Designing a small helical binder for a Prevotella LuxR-family regulator

The chemical problem at this site was to cover a stretch of greasy helical surface while satisfying the charged side chains and exposed backbone around its rim. The target was a LuxR-family transcriptional regulator from an unclassified Prevotella, possibly just one domain of it. All structures and effects described here are a model's predictions, plausible but untested by experiment.

Target sequence: MKTISILVLTTSPFLNAGIRNMISSVGAKCDIVSSIEFLERKLSHNTPDLAIIDPLLADKSTVDIIKHYCPVVGLAITQLPEITESLFDATIGIYDGASKWKSLLANAKKDRDNSDEGHDLTPREVEVVRGIVKGLSNKQIASDINVSVNTVTTHRRNIAAKLDIHSAAGLTIYAIVKKIVSLDEFSSSDLL

Starting binder, 64 residues: SEKEKEKRGYKLLKAFEKVIKENYDFFSKKEKEYWRMGLLLLREKYGFPKFKKDYEEVFKYLDQ

The two are predicted to dock like this:
């Protein structure tokens, strides 16, 4: 079983010590970072199963970005305003005990297993995206993956519906974000 | 070389900026989110201090 990984954004040495202890005691591992720049760097290298964010250190746009990688939990030192609380998928407070922390881990594990990267696109759909990003025609993609052109057209429709992306540039960005292709494989002209 | 990486990073940033600036009104919420994540990845790999303001300007289009 893969250990649940948690990425934590806080600046408090006191909270950091308590958070590390609690996360370890419920069988998960964590990385604690003190700035948005370090958090963004960690997200680009490894996708955590859960993020715990001090609301004072991140705004709505930052939280929304993180939500594309994993569920986001707000760290409640004191009772959070309803507007602030609504930014997060859940909250965890300094008075919450091991049972609440175990519940967060269980939900993160369930979310990982049910709505992870593999849930977004099938392996066949990934191959079609790869062909689209390389600039291949439907006929060329069909030949490459040994299916009919009609099958490729059906895959393209399903991909568009799943991702809500309707442009080649948008699919290219999706493919880069999901590591289907590398950012190093593109020039500035390839995006246009 | 570091100079070549800087030049490549700037060219990519300008391509991102052009696509985003011309199309952000037509992006779905999901597509904006993917572009934001792509821009974060670009900044992580090709972000130089001298381009900090350029990145901030592009992010602003996606936050509208």
């Amino acid at each position: 079983m893969k250990t649940i990984s948690i990425l934590v954004l806080t600046t408090s040495p006191f909270l950091n010590a308590g958070i590390r202890n609690m996360i370890s005691s419920v069988g998960a591992k964590c990385d604690i970072v003190s700035s948005i720049e370090f958090l963004e760097r960690k997200l680009s290298h490894n996708t955590p199963d859960l993020a715990i964010i001090d609301p004072l250190l991140a705004d709505k746009s930052t939280v929304d970005i993180i939500k594309h990688y994993c569920p986001v939990v707000g760290l409640a030192i004191t009772q959070l305003p309803e507007i602030t609380e609504s930014l997060f998928d859940a909250t965890i407070g300094i008075y919450d005990g091991a049972s609440k922390w175990k519940s967060l881990l269980a939900n993160a594990k369930k979310d990982r297993d049910n709505s992870d990267e593999g849930h977004d696109l099938t392996p066949r759909e990934v191959e079609v995206v790869r062909g689209i990003v390389k600039g291949l025609s439907n006929k060329q993609i069909a030949s490459d993956i040994n299916v009919s052109v009609n099958t490729v057209t059906t895959h393209r429709r399903n991909i568009a519906a799943k991702l809500d992306i309707h442009s080649a540039a948008g699919l290219t960005i999706y493919a880069i974000v999901k590591k289907i292709v590398s950012l190093d494989e593109f020039s500035s002209s390839d995006l246009l | 070389s570091e100079k070549e990486k800087e030049k490549r990073g700037y060219k990519l940033l300008k391509a991102f900026e052009k696509v985003i600036k011309e199309n952000y009104d037509f992006f779905s919420k999901k597509e904006k989110e993917y572009w934001r994540m792509g821009l974060l990845l670009l900044r992580e790999k090709y972000g130089f201090p001298k381009f900090k303001k350029d990145y901030e300007e592009v992010f602003k289009y996606l936050d509208q």

The binder's second helix initially laid Y34, W35 and M37 across a patch including the target's I165, I173 and V177, while its first helix covered the target's C-terminal tail. Each step edited the incumbent, the best design so far, and was judged against it. Edited positions are always the binder's.

Step 1 changed A to Q at position 15, K to Y at 18, G to M at 38 and E to D at 44, and computed binding went down sharply. Binder G38, in the second helix, had only grazed the target's I173 and V177, whereas methionine pressed against I173, I176 and L183. Positions 15 and 18 kept their partners and D44 gained polar contacts, but binder R8 lost its hold on target D184. The methionine may have wedged the helices apart, though no edit was isolated.

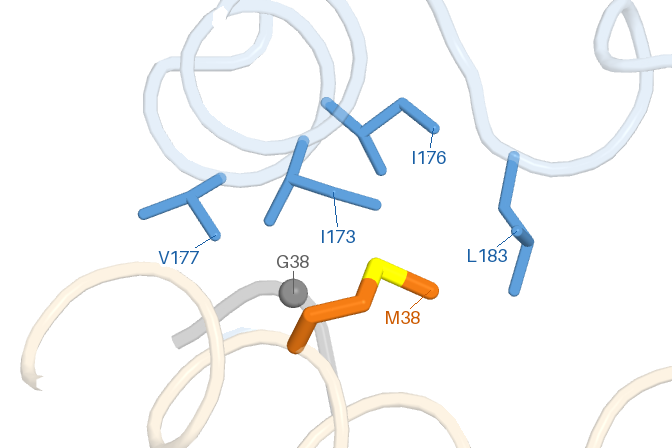
G to M at 38 near target I173, I176, V177 and L183, with the old side chain gray, the new one orange and target residues blue. The close-ups each come from a single predicted structure, whose polar contacts are dashed; the description keeps to bonds found in a majority of the models.

Step 2, S to N at position 28 and W to Y at 35, was predicted to impair binding. In the binder's loop, N28 kept the hydrogen bond to the backbone of target D164 and added one to its side chain. Y35 bonded to the backbone of target G170 but left A169. Perhaps the new bonds could not repay the loss of tryptophan's broad nonpolar face.

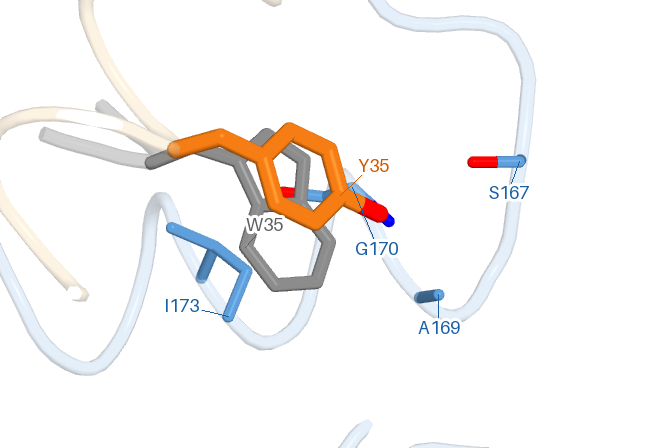
W to Y at 35, with target S167, A169, G170 and I173.

Step 3 changed E to S at position 33 and R to H at 36, and computed binding went up. Serine kept glutamate's contacts with target H68 and also bonded to its backbone. Histidine stayed against target I65 and added a hydrogen bond to Y69. Shorter polar side chains plausibly fitted this rim more closely, and both edits were carried forward.

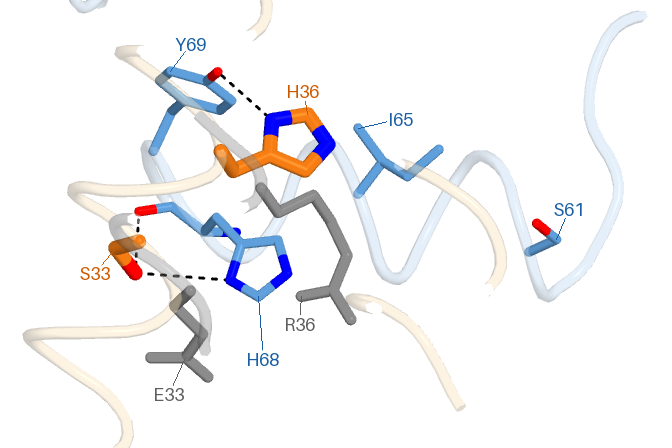
R to H at 36 and E to S at 33, with target S61, I65, H68 and Y69.

Step 4, K to N at position 30 and L to V at 41, was predicted to improve binding. At the start of the second helix, position 30 traded a hydrogen bond with target H119 for one to the backbone of L163. The smaller valine moved from target I176 to S44. Binder S28, Y34 and W35 gained contacts with target D164, V177 and G170 respectively, suggesting that the helix had settled closer. This became the incumbent.

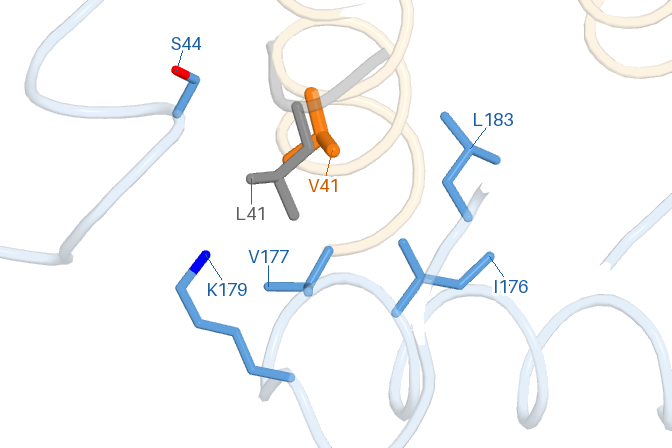
L to V at 41, with target S44, I176, V177, K179 and L183.

Step 5 changed E to L at position 31 and E to D at 44, and computed binding fell steeply. Binder E31 had rested on target I165 while hydrogen-bonding to S167, a bond leucine cannot make. Binder E44 had formed a salt bridge with target R41. The model could not place the variant reliably, so its contacts were unknown.

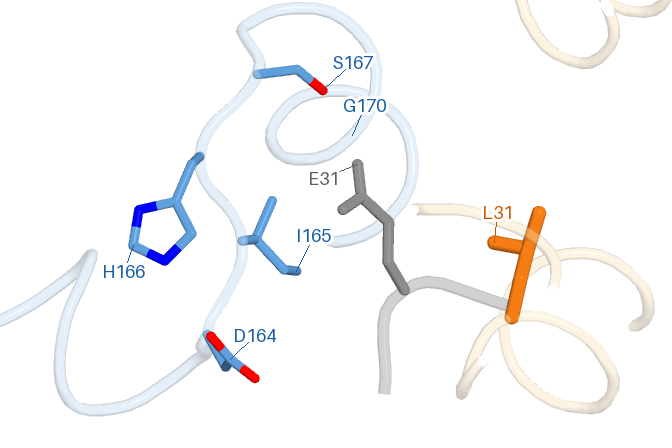
E to L at 31, laid onto the earlier design's pose, with target D164, I165, H166, S167 and G170.

Step 6, K to H at position 18 and G to A at 38, was predicted to impair binding greatly. Histidine still lay on target L192, and alanine touched I173, but binder W35 lost target G170. As in step 1, a side chain at 38 may have propped the helix away, although both steps also replaced K18.

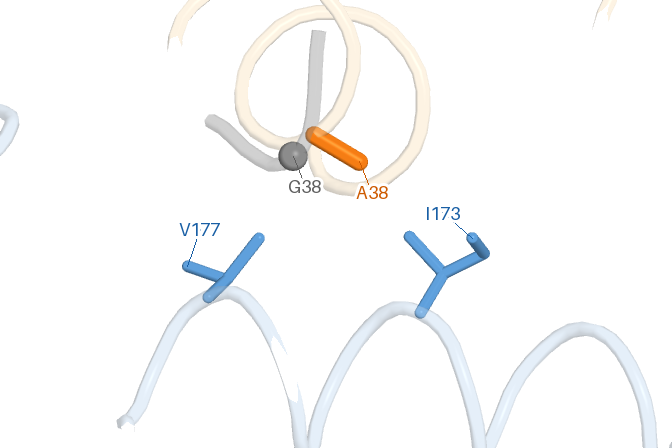
G to A at 38, with target I173 and V177.

Step 7 changed N to L at position 30 and M to V at 37, with a large drop in computed binding. No dependable pose emerged. Leucine could not reproduce asparagine's bond to the backbone of target L163, and branched valine probably could not settle between the target's Y69 and V177 as flexible methionine had.

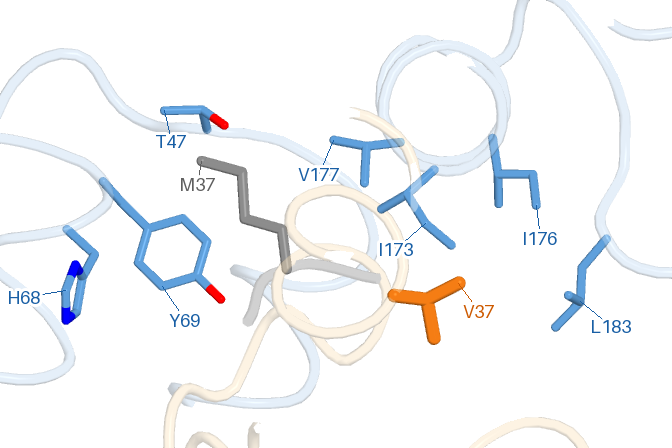
M to V at 37, laid onto the earlier design's pose, with target T47, H68, Y69, I173, I176, V177 and L183.

Step 8 changed K to E at position 18, M to L at 37, E to K at 44 and Y to L at 46. Computed binding went far down, and the binder's placement was uncertain. The edits reversed the charge beside target L192, branched the side chain between Y69 and V177, turned the partner of target R41 positive and removed the hydroxyl bonded to D184. Any of these could have mattered.

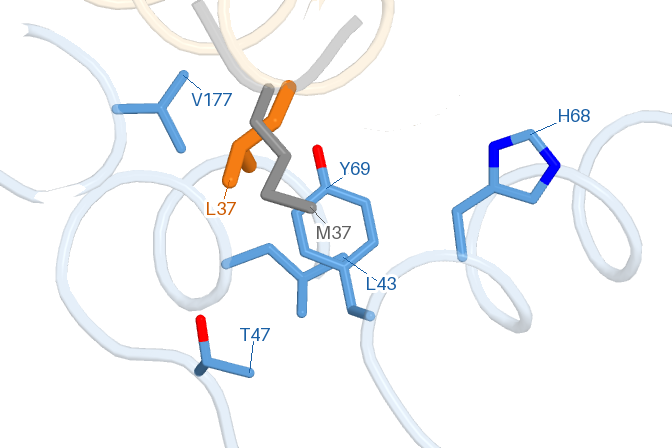
M to L at 37, with target L43, T47, H68, Y69 and V177.

Step 9, A to E at position 15 and R to Y at 43, was predicted to impair binding. Alanine, in the first helix, had nestled among the target's S188, L191 and L192, but glutamate kept only S188, and binder K18 also lost L192. Tyrosine gave up the salt bridge to target E40. Small packing gains elsewhere apparently did not compensate.

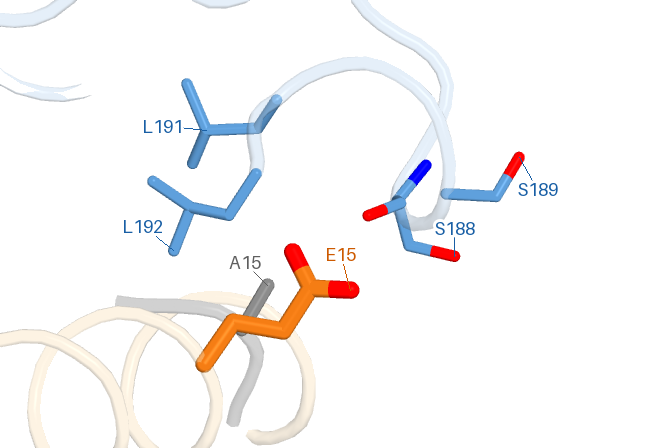
A to E at 15, with target S188, S189, L191 and L192.

Step 10 changed R to K at position 8 and E to D at 31, and computed binding dropped heavily, leaving no trustworthy pose. Arginine had bonded to the backbone of target D184 and F186, which lysine's single amine may bridge less well. Aspartate may have fallen short of target I165 and S167. Preserving both charges was not enough.

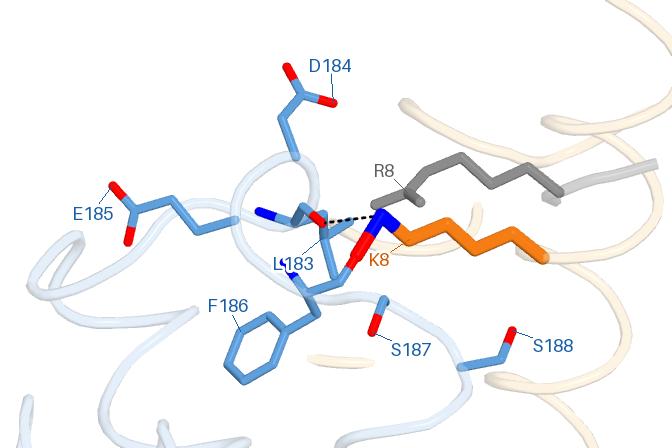
R to K at 8, with target L183, D184, E185, F186, S187 and S188.

Step 11, L to K at position 12 and R to N at 43, was predicted to impair binding severely. The complex could not be modelled with confidence. Leucine had leaned on the target's L183 and S187, where a charge would probably be costly to bury, and asparagine could not form the salt bridge with target E40.

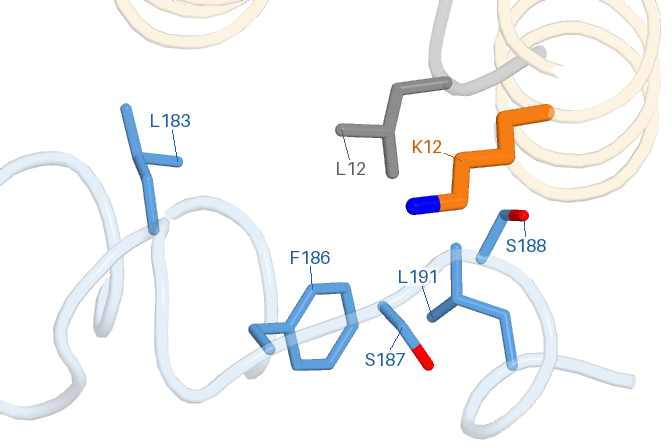
L to K at 12, with target L183, F186, S187, S188 and L191.

Step 12 changed E to Q at position 31 and V to D at 41, and computed binding went down a long way, again without a reliable pose. Glutamine kept the length but not the charge of the side chain bonded to target S167. Aspartate put a charge where valine had packed against target S44, near nonpolar surface. Their effects could not be separated.

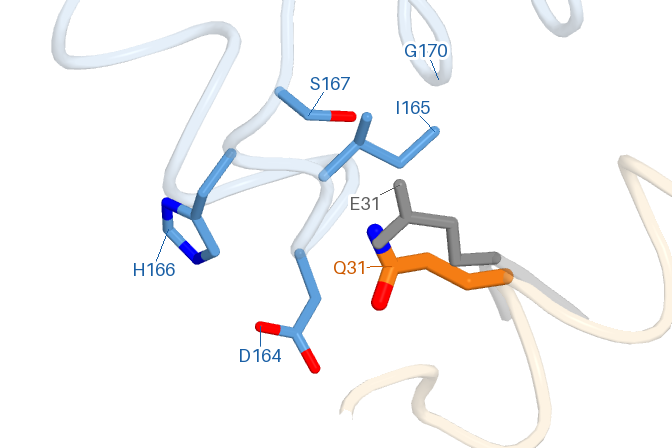
E to Q at 31, laid onto the earlier design's pose, with target D164, I165, H166, S167 and G170.

Step 13, M to I at position 37 and L to F at 40, was predicted to impair binding greatly. Isoleucine still touched the target's Y69 and V177. Phenylalanine kept target E40 and exchanged Y69 for L43 and I65, while binder W35 lost target G170. Branching or extra bulk may have tilted the helix, but the contacts hardly explained so large a loss.

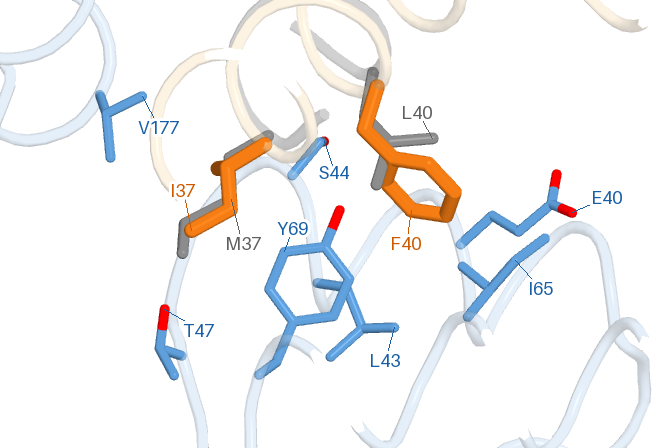
L to F at 40 and M to I at 37, with target E40, L43, S44, T47, I65, Y69 and V177.

Step 14 changed L to M at position 12, S to K at 33, L to A at 40 and G to P at 47, and computed binding rose. Methionine left target L183, kept S187 and reached S188 and L191. Lysine dropped the bond to target H68, alanine only brushed the target's S44 and Y69, and the loop proline, like glycine, made no lasting contact. Binder Y46 lost target L183 and D184, and binder A15 lost L191. Better coverage of the tail, less crowding or a stiffer loop might have outweighed these losses. All four edits entered the incumbent.

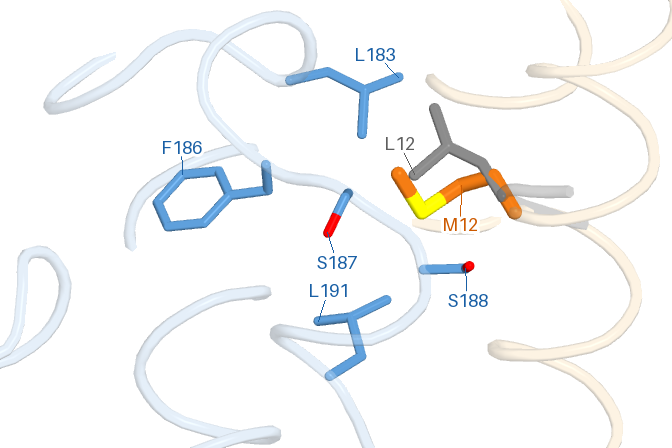
L to M at 12, with target L183, F186, S187, S188 and L191.

Step 15, E to I at position 31 and H to I at 36, was predicted to impair binding badly. The old residues had held the target's I165 and S167, and its I65 and H68, respectively. The binder shifted, neither isoleucine kept a steady contact, and binder S28, Y34 and W35 each lost a partner. Greasier side chains seemed a poor match for these partly polar spots.

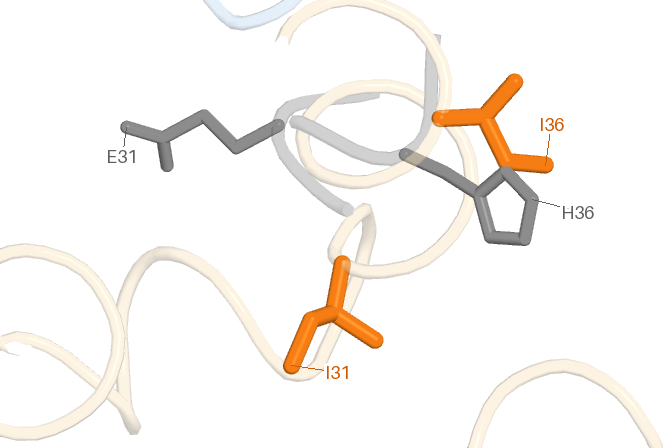
E to I at 31 and H to I at 36, with the old binder laid onto the new pose and no target residue close enough to draw.

Step 16 changed E to D at position 44 and K to A at 60, and computed binding was essentially unchanged. Position 44 now only skimmed the target near H45 with either acid, and position 60, in the third helix, had no steady partner. Binder E31 lost its bond to target S167 without evident cost, so that bond alone may not explain the earlier losses. The incumbent stayed.

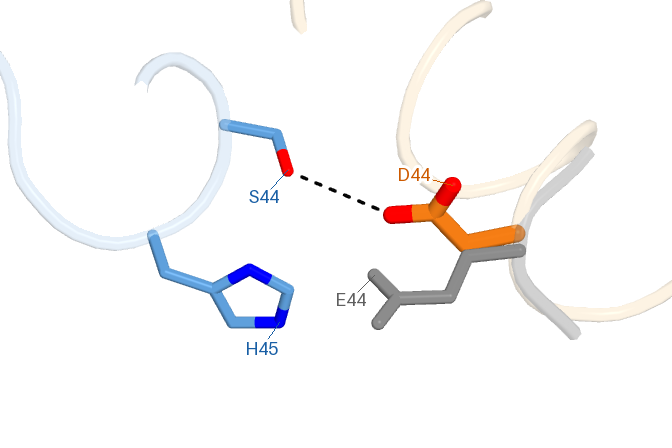
E to D at 44, with target S44 and H45.

The best design was therefore the one from step 14, combining steps 3, 4 and 14 with K replacing S at 33. Its modelled interface was confident, and its predicted binding was far better than the starting binder's.

Final binder: SEKEKEKRGYKMLKAFEKVIKENYDFFSKNEKKYWHMGLAVLREKYPFPKFKKDYEEVFKYLDQ

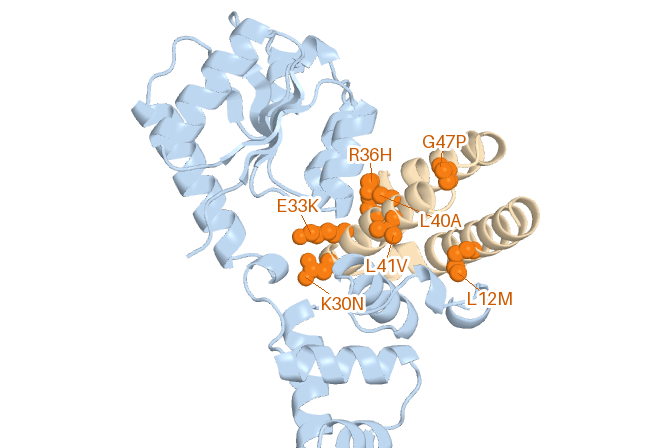
The final complex, with the target pale blue, the binder pale orange and side chains that differ from the start as orange spheres.

The predictions favored a nonpolar core on the binder's second helix, with Y34 on target I165, Y174 and V177, W35 on A169, G170 and I173, and unbranched M37 between Y69 and V177. They favored little bulk nearby, with glycine at 38, alanine at 40 and valine at 41. Against the target's tail, they favored binder M12, A15 and F16, with K18 alongside.

At the rim, the favored binder offered S28 and N30 to the backbone of target D164 and L163, E31 to I165 and S167, H36 to I65 and H68, and R43 to target E40. Position 33 accepted different polar residues, and 44 and 60 looked tolerant in the final design. The predictions argued against replacing binder E31, M37 or R43, filling the space at 38, or adding charge at 12, 15 or 41. Because edits always came in groups, these preferences remain inferences about each position.